# A minibinder against a Marinobacter PrcB family protein

The starting design is a 73-residue minibinder that lays its third strand alongside a strand of its target, a protease complex subunit PrcB family protein from Marinobacter.

Target sequence: MMRAGSLALALTLVSGCVADPSVADGAEVRVVTSKTQCGLTAPGLVLARNAAEWHALTGSVSGQLPDWPDVANQWLLVASLGQQTTGGHSIGFISADRDGQDLSIEVKVTHPAPDAMVTQMITSPCLVMAIPANDWHRVRVNGEAPFPMSRMHP

Starting design: QNDFEIEFEREDEDGDYDVYFRLTLSNGLILDFLENDNAFEELEAIAKAFLSEKGMEEFERQFKEELEEFLAQ

Here is the predicted structure of the unmutated complex.
Amino acid sequence: MMRAGSLALALTLVSGCVADPSVADGAEVRVVTSKTQCGLTAPGLVLARNAAEWHALTGSVSGQLPDWPDVANQWLLVASLGQQTTGGHSIGFISADRDGQDLSIEVKVTHPAPDAMVTQMITSPCLVMAIPANDWHRVRVNGEAPFPMSRMHP
Amino acid sequence: QNDFEIEFEREDEDGDYDVYFRLTLSNGLILDFLENDNAFEELEAIAKAFLSEKGMEEFERQFKEELEEFLAQ
Repeated sequence: MMRAGSLALALTLVSGCVADPSVADGAEVRVVTSKTQCGLTAPGLVLARNAAEWHALTGSVSGQLPDWPDVANQWLLVASLGQQTTGGHSIGFISADRDGQDLSIEVKVTHPAPDAMVTQMITSPCLVMAIPANDWHRVRVNGEAPFPMSRMHP
Repeated sequence: QNDFEIEFEREDEDGDYDVYFRLTLSNGLILDFLENDNAFEELEAIAKAFLSEKGMEEFERQFKEELEEFLAQ
């Protein structure tokens, strides 16, 4: 749990209960968008490394995926829920951290309650994130089903 | 020349396992889909945007062959 925090001296200035609001900078994961109609019908991860790869993907699916963001040294990672038979399903970003050489991303998957009133239309929800192109060996997306999923750096 | 690379992977999950269909295309796009009713059709639809007609024939052939080998393990 707490690595060395079990020492009563955890009151030291360096070990205070400081929540570092800038921790996100260390992980360098940025949410580009979350959409209910991405056009991806299978649950999974898609990794695009440049604008050409991204544009080829967006041209091959019938969804509302964003433009390539044109940020150096970043790739796009899509976390797809796949096709859903109704509205009310979504995926959102919670946090990202480094865990050793892993880039660990936490997501929240939302499904409607069994008796909820939902739109009767097919949807294809996803979360699009910009992640560092380098300096990780594995990216792991954790959350409710269909996650966790992971991908080794190419 | 590798226009694509196909991979199947099992990941154990609490007494059950998940099968992933991974496709890496020659342009560098990487797809890792959890096996379900839509996964092959989604991979095929996306691959058609990148591969020639001959490349698609080889993709379909290799996918079937490698899946059969994977399932036989």

All structures and binding effects here are computed predictions, not measurements.

Binder Ile30, Asp32 and Leu34 make backbone hydrogen bonds with target Leu47, Leu45 and Pro43, respectively. The binder's first helix lies beside this pairing, with Glu42 against the target's Leu40–Ala42 loop and Phe50 against target Ala56. Each variant is built on the best design so far, the incumbent, and compared with it.

## The pairing strand

Variant 1, p.Leu31Glu with p.Leu34Phe, is predicted to be unfavorable for binding. In the incumbent, binder Leu31 rests on target Val46, and binder Leu34 on target Pro43 and Met149. The variant cannot be placed reliably. A charge against valine could be costly, as could the bulkier ring.

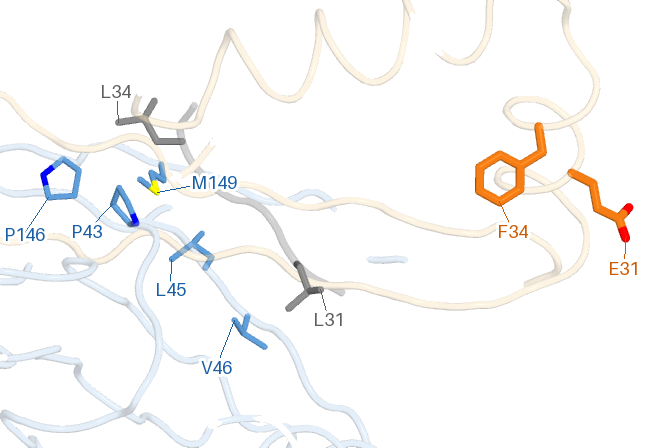
p.Leu34Phe and p.Leu31Glu overlaid on the earlier pose, with old side chains gray, new ones orange, and target residues including Pro43, Val46 and Met149 blue. The close-ups each come from a single predicted structure, whose polar contacts are dashed; a bond that most other predictions lack is treated as absent in the text.

In variant 2, p.Leu34Glu alone reduces predicted binding. No dependable pose emerges, but the target's nonpolar Pro43 and Met149 probably offer a carboxylate little in return for the water it must shed.

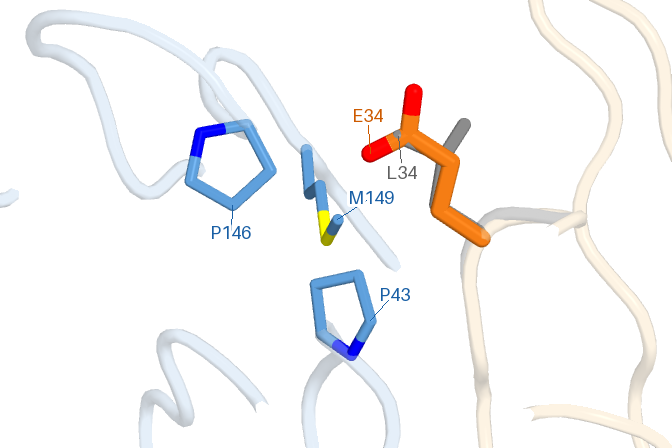
p.Leu34Glu beside target Pro43, Pro146 and Met149.

## The helix against the target loop

Variant 3, p.Asn36Val with p.Glu42Tyr: a worse binder, by prediction. Binder Asn36 originally touches target Pro43, while binder Glu42 hydrogen-bonds to the backbone and side chain of target Thr41. The new contacts are uncertain, though tyrosine may be too large to keep those bonds.

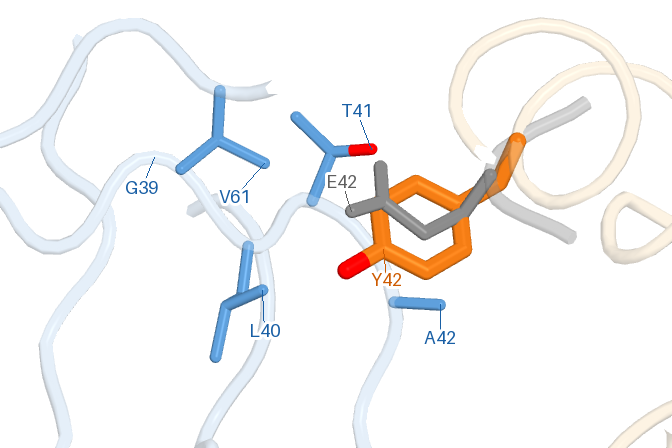
p.Glu42Tyr beside target Leu40, Thr41 and Ala42.

Variant 4, carrying p.Arg22Ala, p.Asn27Ser, p.Phe33Leu and p.Glu42Asp, is modelled to bind about as tightly as the incumbent, which stays. Binder Ala22 removes a like charge near target Arg151, and binder Ser27 adds a backbone hydrogen bond to target Asn50. The shorter Asp42 still bonds to target Thr41 and adds a bond to the backbone of target Ala42. However, binder Leu33 loses the ring's contacts with target Gly44 and Val46, so gains and losses may cancel.

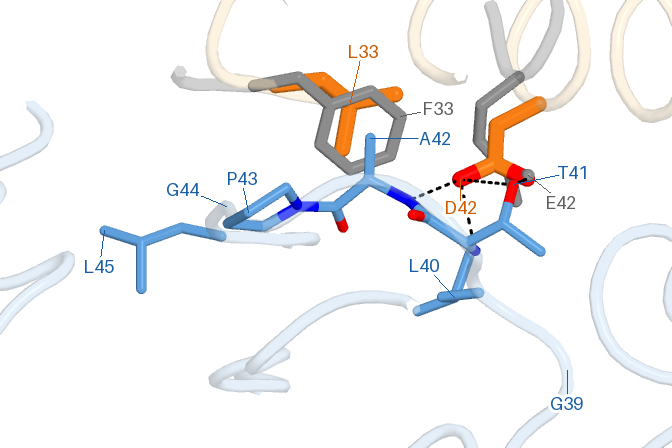
p.Glu42Asp and p.Phe33Leu along target Gly39 to Leu45.

With p.Gly28Glu and p.Glu42Leu, variant 5 underperforms the incumbent in computed binding, and its placement is unresolved. Binder Gly28 originally makes a backbone hydrogen bond to target Arg49, which a side chain might disturb. Leucine also lacks the polar tip that bonds to target Thr41.

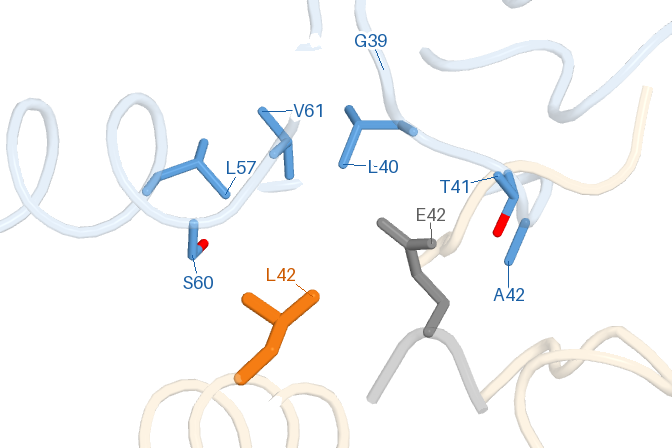
p.Glu42Leu overlaid on the earlier pose, near target Leu40, Thr41 and Val61.

In variant 6, p.Glu11Asn and p.Glu42Gln are expected to raise affinity greatly, and both are carried forward. Binder position 11 has no lasting target contact before or after. Binder Gln42 keeps both kinds of hydrogen bond to target Thr41 and still rests on target Leu40. A neutral amide may be easier to bury here than a carboxylate, but the contacts do not explain so large a gain, and neither mutation is tested alone.

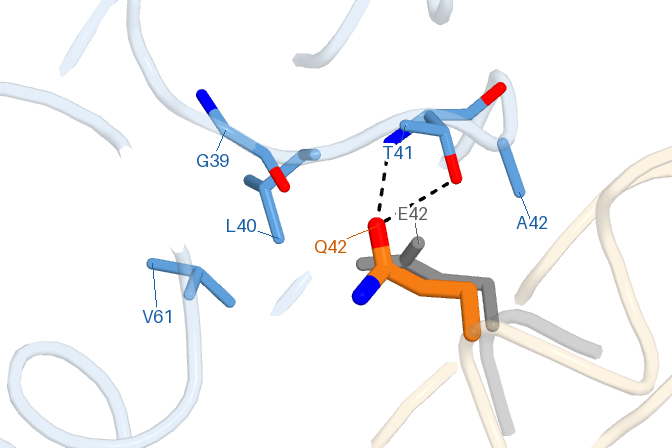
p.Glu42Gln beside target Leu40, Thr41 and Ala42.

## Around the target helix

Variant 7, p.Asn27Gln with p.Leu31Arg, is computed to be strongly unfavorable, with no trustworthy pose. In the incumbent, binder Asn27 only grazes target Arg49 and Glu53, while binder Leu31 covers target Val46. As in variant 1, a charge at this nonpolar contact is a plausible cause.

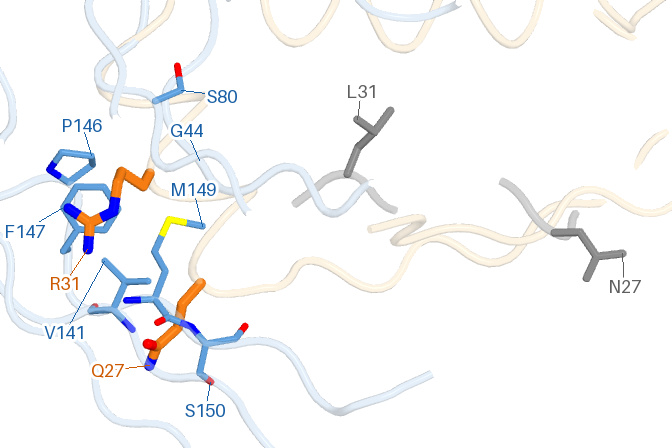
p.Asn27Gln and p.Leu31Arg overlaid on the earlier pose, with target Gly44, Phe147 and Met149 among the residues drawn.

In variant 8, p.Phe50Asn boosts predicted binding and joins the incumbent. Binder Asn50 keeps the ring's contact with target Ala56 and adds hydrogen bonds to that residue's backbone and to target Ser60. Binder Leu29 now reaches target Ala56, while binder Ile46 leaves target Leu57. The amide appears to satisfy polar groups that phenylalanine can only cover.

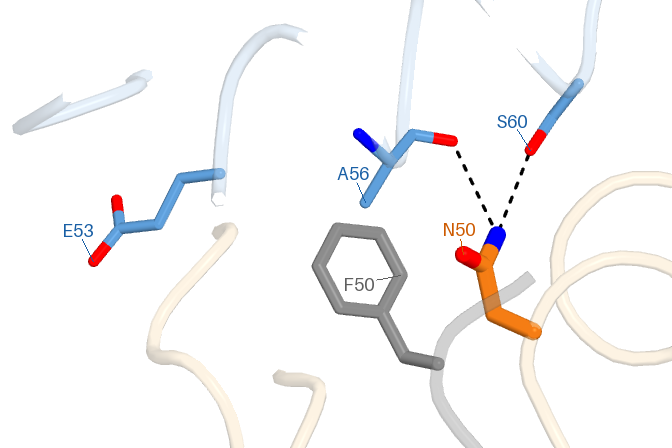
p.Phe50Asn beside target Glu53, Ala56 and Ser60.

Variant 9, p.Asn27Leu with p.Ile46Val: a far worse binder in the prediction. The incumbent sets Asn27 against target Glu53 and Ile46 against target Ser60, but the variant finds no convincing position. Leucine may suit the acidic neighbor poorly, and valine may fall short of the serine.

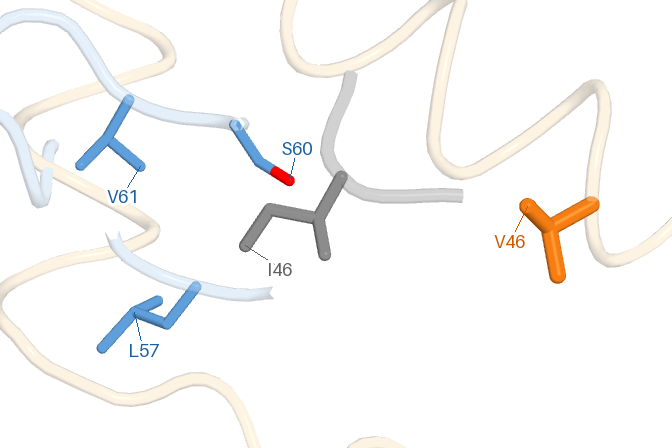
p.Ile46Val overlaid on the earlier pose, near target Leu57, Ser60 and Val61.

Variant 10, carrying p.Asn27Leu, p.Asp32Asn, p.Phe33Tyr and p.Asn50Phe, is predicted to bind far less tightly than the incumbent. Its pose is uncertain. Besides repeating Leu27, it removes the charge that pairs with target Arg151, adds a hydroxyl near target Ala42 and Val46, and gives up the amide that bonds to target Ala56 and Ser60. Only that last change has separate evidence against it, from variant 8.

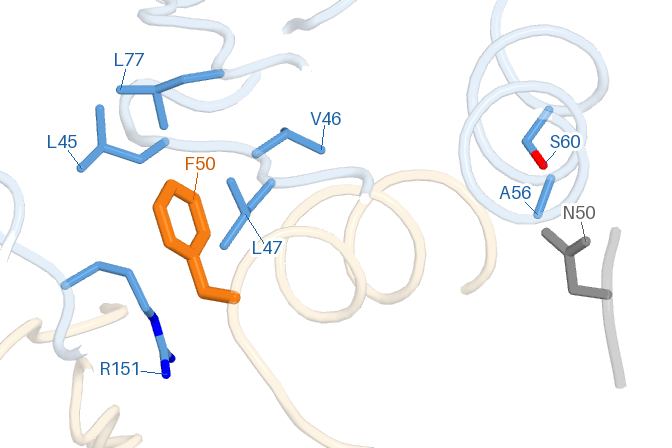
p.Asn50Phe overlaid on the earlier pose, with target residues including Ala56 and Ser60.

## The sheet and loop facing target Pro146 to Arg151

With p.Arg22Met and p.Ile30Ser, variant 11 outperforms the incumbent in predicted binding and replaces it. Binder Met22 makes no stable contact but removes a positive charge near target Arg151. Binder Ser30 keeps the backbone pairing with target Leu47 and trades isoleucine's packing for a hydrogen bond to target Arg151, which loses its salt bridge to binder Asp32. Binder Ile46 also gains contact with target Val61. Less repulsion may help, although variant 4 also removes Arg22, with no net gain.

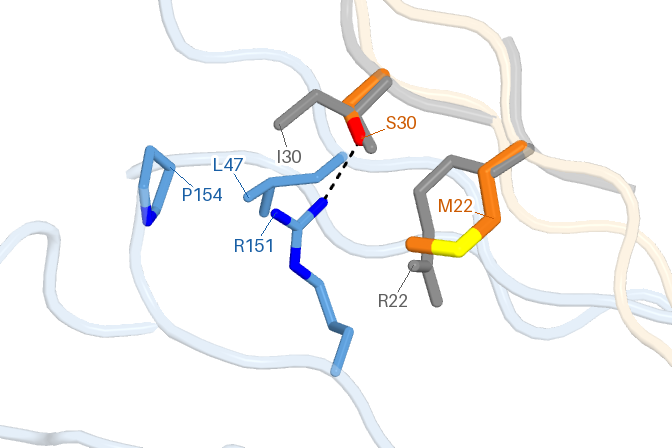
p.Ile30Ser and p.Arg22Met beside target Leu47, Arg151 and Pro154.

In variant 12, p.Asp14Arg, p.Asp32Leu, p.Asp37Glu and p.Glu41Asp are expected to raise affinity, and all are kept. Where binder Asp14 has no regular partner, Arg14 lies against target Pro146 and Pro148 and hydrogen-bonds to the former's backbone. Neighboring binder Glu13 now engages target Pro148, Met149 and Ser150. Binder Leu32 preserves the backbone bond to target Leu45, and binder positions 37 and 41 remain without steady contacts. The newly engaged loop is a likely contributor, though no mutation is isolated.

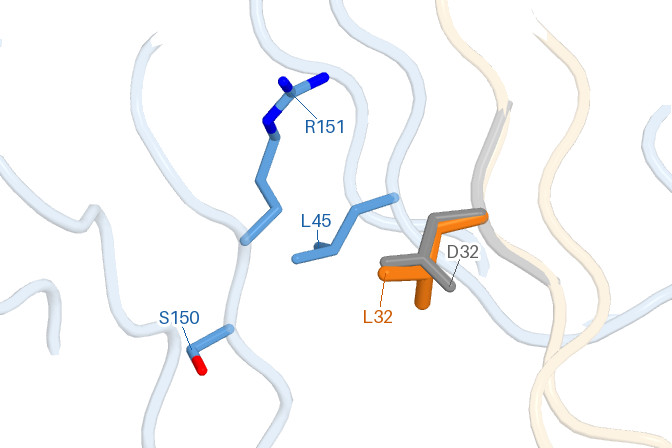
p.Asp32Leu beside target Leu45, Ser150 and Arg151.

Variant 13, p.Tyr20Pro, is strongly unfavorable for modelled binding. The ring's contact with target Met149 disappears, and binder Glu13 loses its packing and backbone bond along target Pro148 to Ser150. Proline lacks a backbone NH and probably distorts the binder's second strand, which could displace the nearby loop.

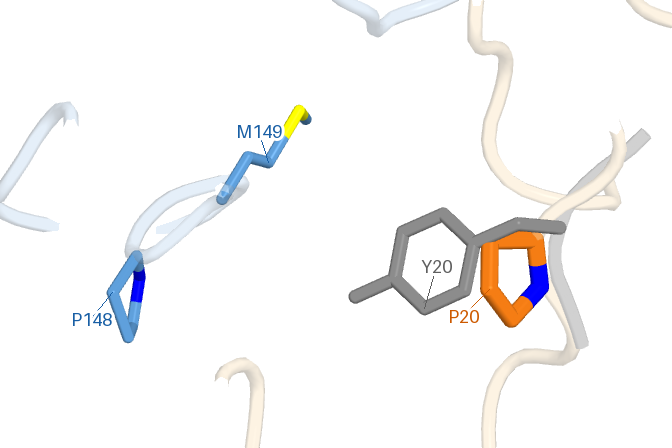
p.Tyr20Pro beside target Pro148 and Met149.

In variant 14, p.Glu13Phe and p.Leu25Pro sharply reduce predicted binding and leave no credible pose. Phenylalanine cannot reproduce binder Glu13's salt bridge to target Arg140 or its side-chain hydrogen bonding to target Ser150. Binder Leu25 only brushes target Ala56, but proline within its strand may damage the fold.

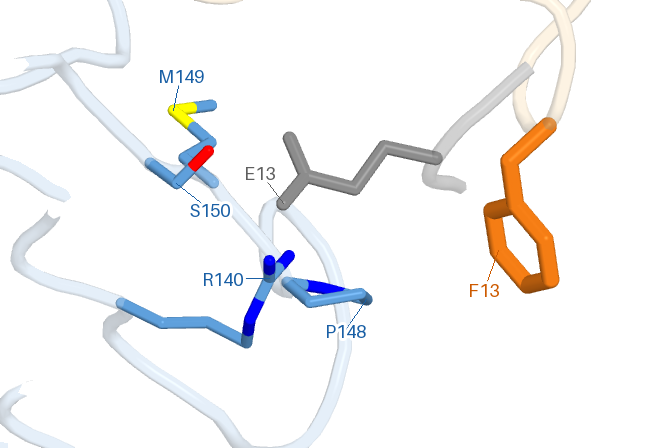
p.Glu13Phe overlaid on the earlier pose, near target Arg140, Pro148, Met149 and Ser150.

## Side chains along the pairing strand

Variant 15, p.Leu25Ala with p.Leu32Met: a far worse binder, as computed. Binder Met32 keeps the backbone pairing and adds packing against target Leu45, Met149 and Arg151. Meanwhile, binder Glu13 slips off target Met149, and binder Ala25 loses a faint contact with target Ala56. These changes do not explain the size of the drop; shortening Leu25 may weaken the binder's own core.

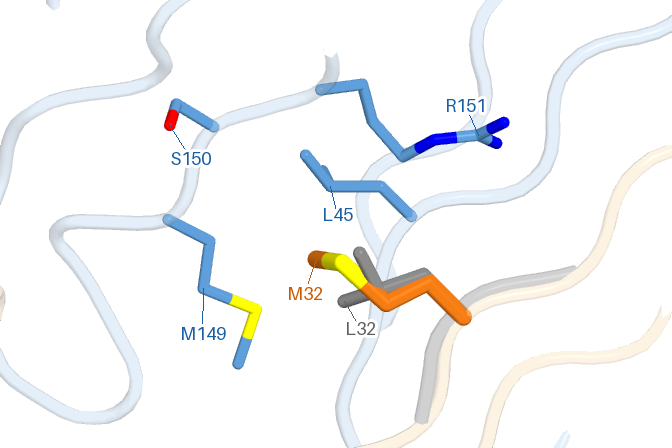
p.Leu32Met beside target Leu45, Met149, Ser150 and Arg151.

Variant 16, carrying p.Arg14Gln and p.Leu31Val, is predicted to bind less tightly than the incumbent. Binder Val31 still meets target Val46, but binder Gln14 loses target Pro146 and only skims target Pro148. Binder Glu13 also loses packing and its salt bridge to target Arg140. This points toward a loosened loop, without excluding a cost from valine.

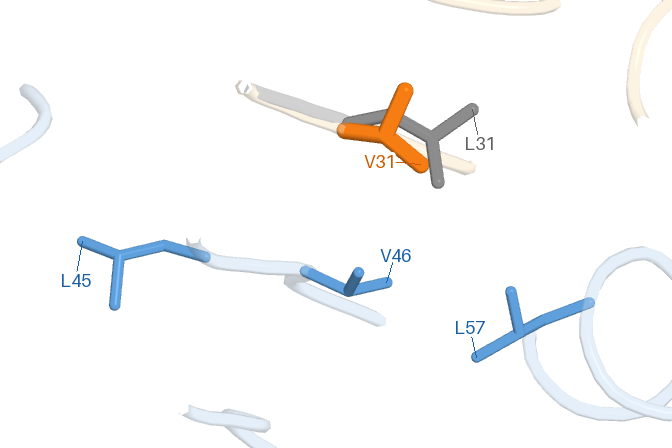
p.Leu31Val beside target Leu45, Val46 and Leu57.

With p.Gly28Ala and p.Leu29Lys, variant 17 falls far below the incumbent in predicted binding and has no settled placement. Binder Leu29 normally nestles among target Ala48, Glu53, Ala56 and Leu57. Lysine would bring a charge into that mostly nonpolar patch, and alanine may not fit where binder Gly28 passes target Leu47 and Arg49.

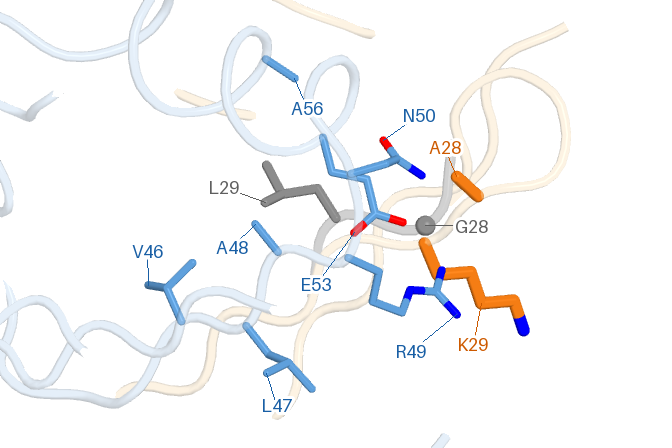
p.Leu29Lys and p.Gly28Ala overlaid on the earlier pose, near target Ala48, Arg49, Glu53 and Ala56.

## The whole interface

The best design is variant 12, which has a confidently modelled interface and is predicted to bind far better than the start. It carries p.Glu11Asn, p.Asp14Arg, p.Arg22Met, p.Ile30Ser, p.Asp32Leu, p.Asp37Glu, p.Glu41Asp, p.Glu42Gln and p.Phe50Asn.

Final design: QNDFEIEFERNDERGDYDVYFMLTLSNGLSLLFLENENAFDQLEAIAKANLSEKGMEEFERQFKEELEEFLAQ

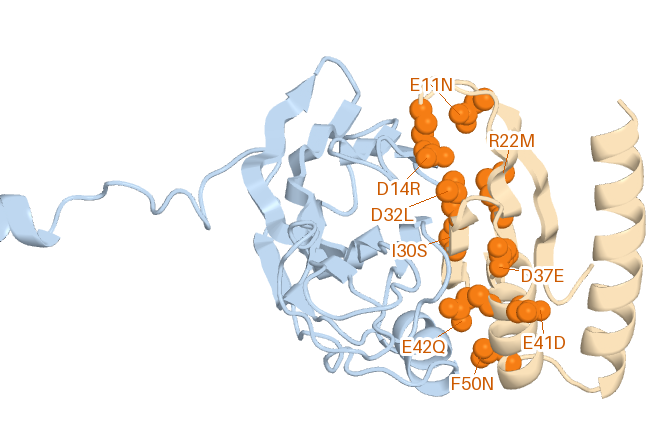
The final complex, with the target pale blue, the binder pale orange and side chains that differ from the start as orange spheres.

The predictions favor a binder strand whose positions 30, 32 and 34 pair with the target backbone, with leucines at 29, 31 and 34 covering nonpolar patches and Tyr20 resting on target Met149. Around this center they favor neutral hydrogen-bonding side chains: binder Gln42 at target Thr41, binder Asn50 at target Ala56 and Ser60, and binder Ser30 at target Arg151. Long charged residues appear to suit the binder loop, where Glu13 reaches target Arg140 and Arg14 reaches target Pro146. Of the retained mutations, only p.Phe50Asn is tested alone.

The predictions disfavor glutamate at binder position 34 and proline at 20. Combined mutations suggest, less firmly, avoiding charges at binder positions 29 and 31, leucine at 27, leucine or tyrosine at 42, and alanine or proline in place of Leu25.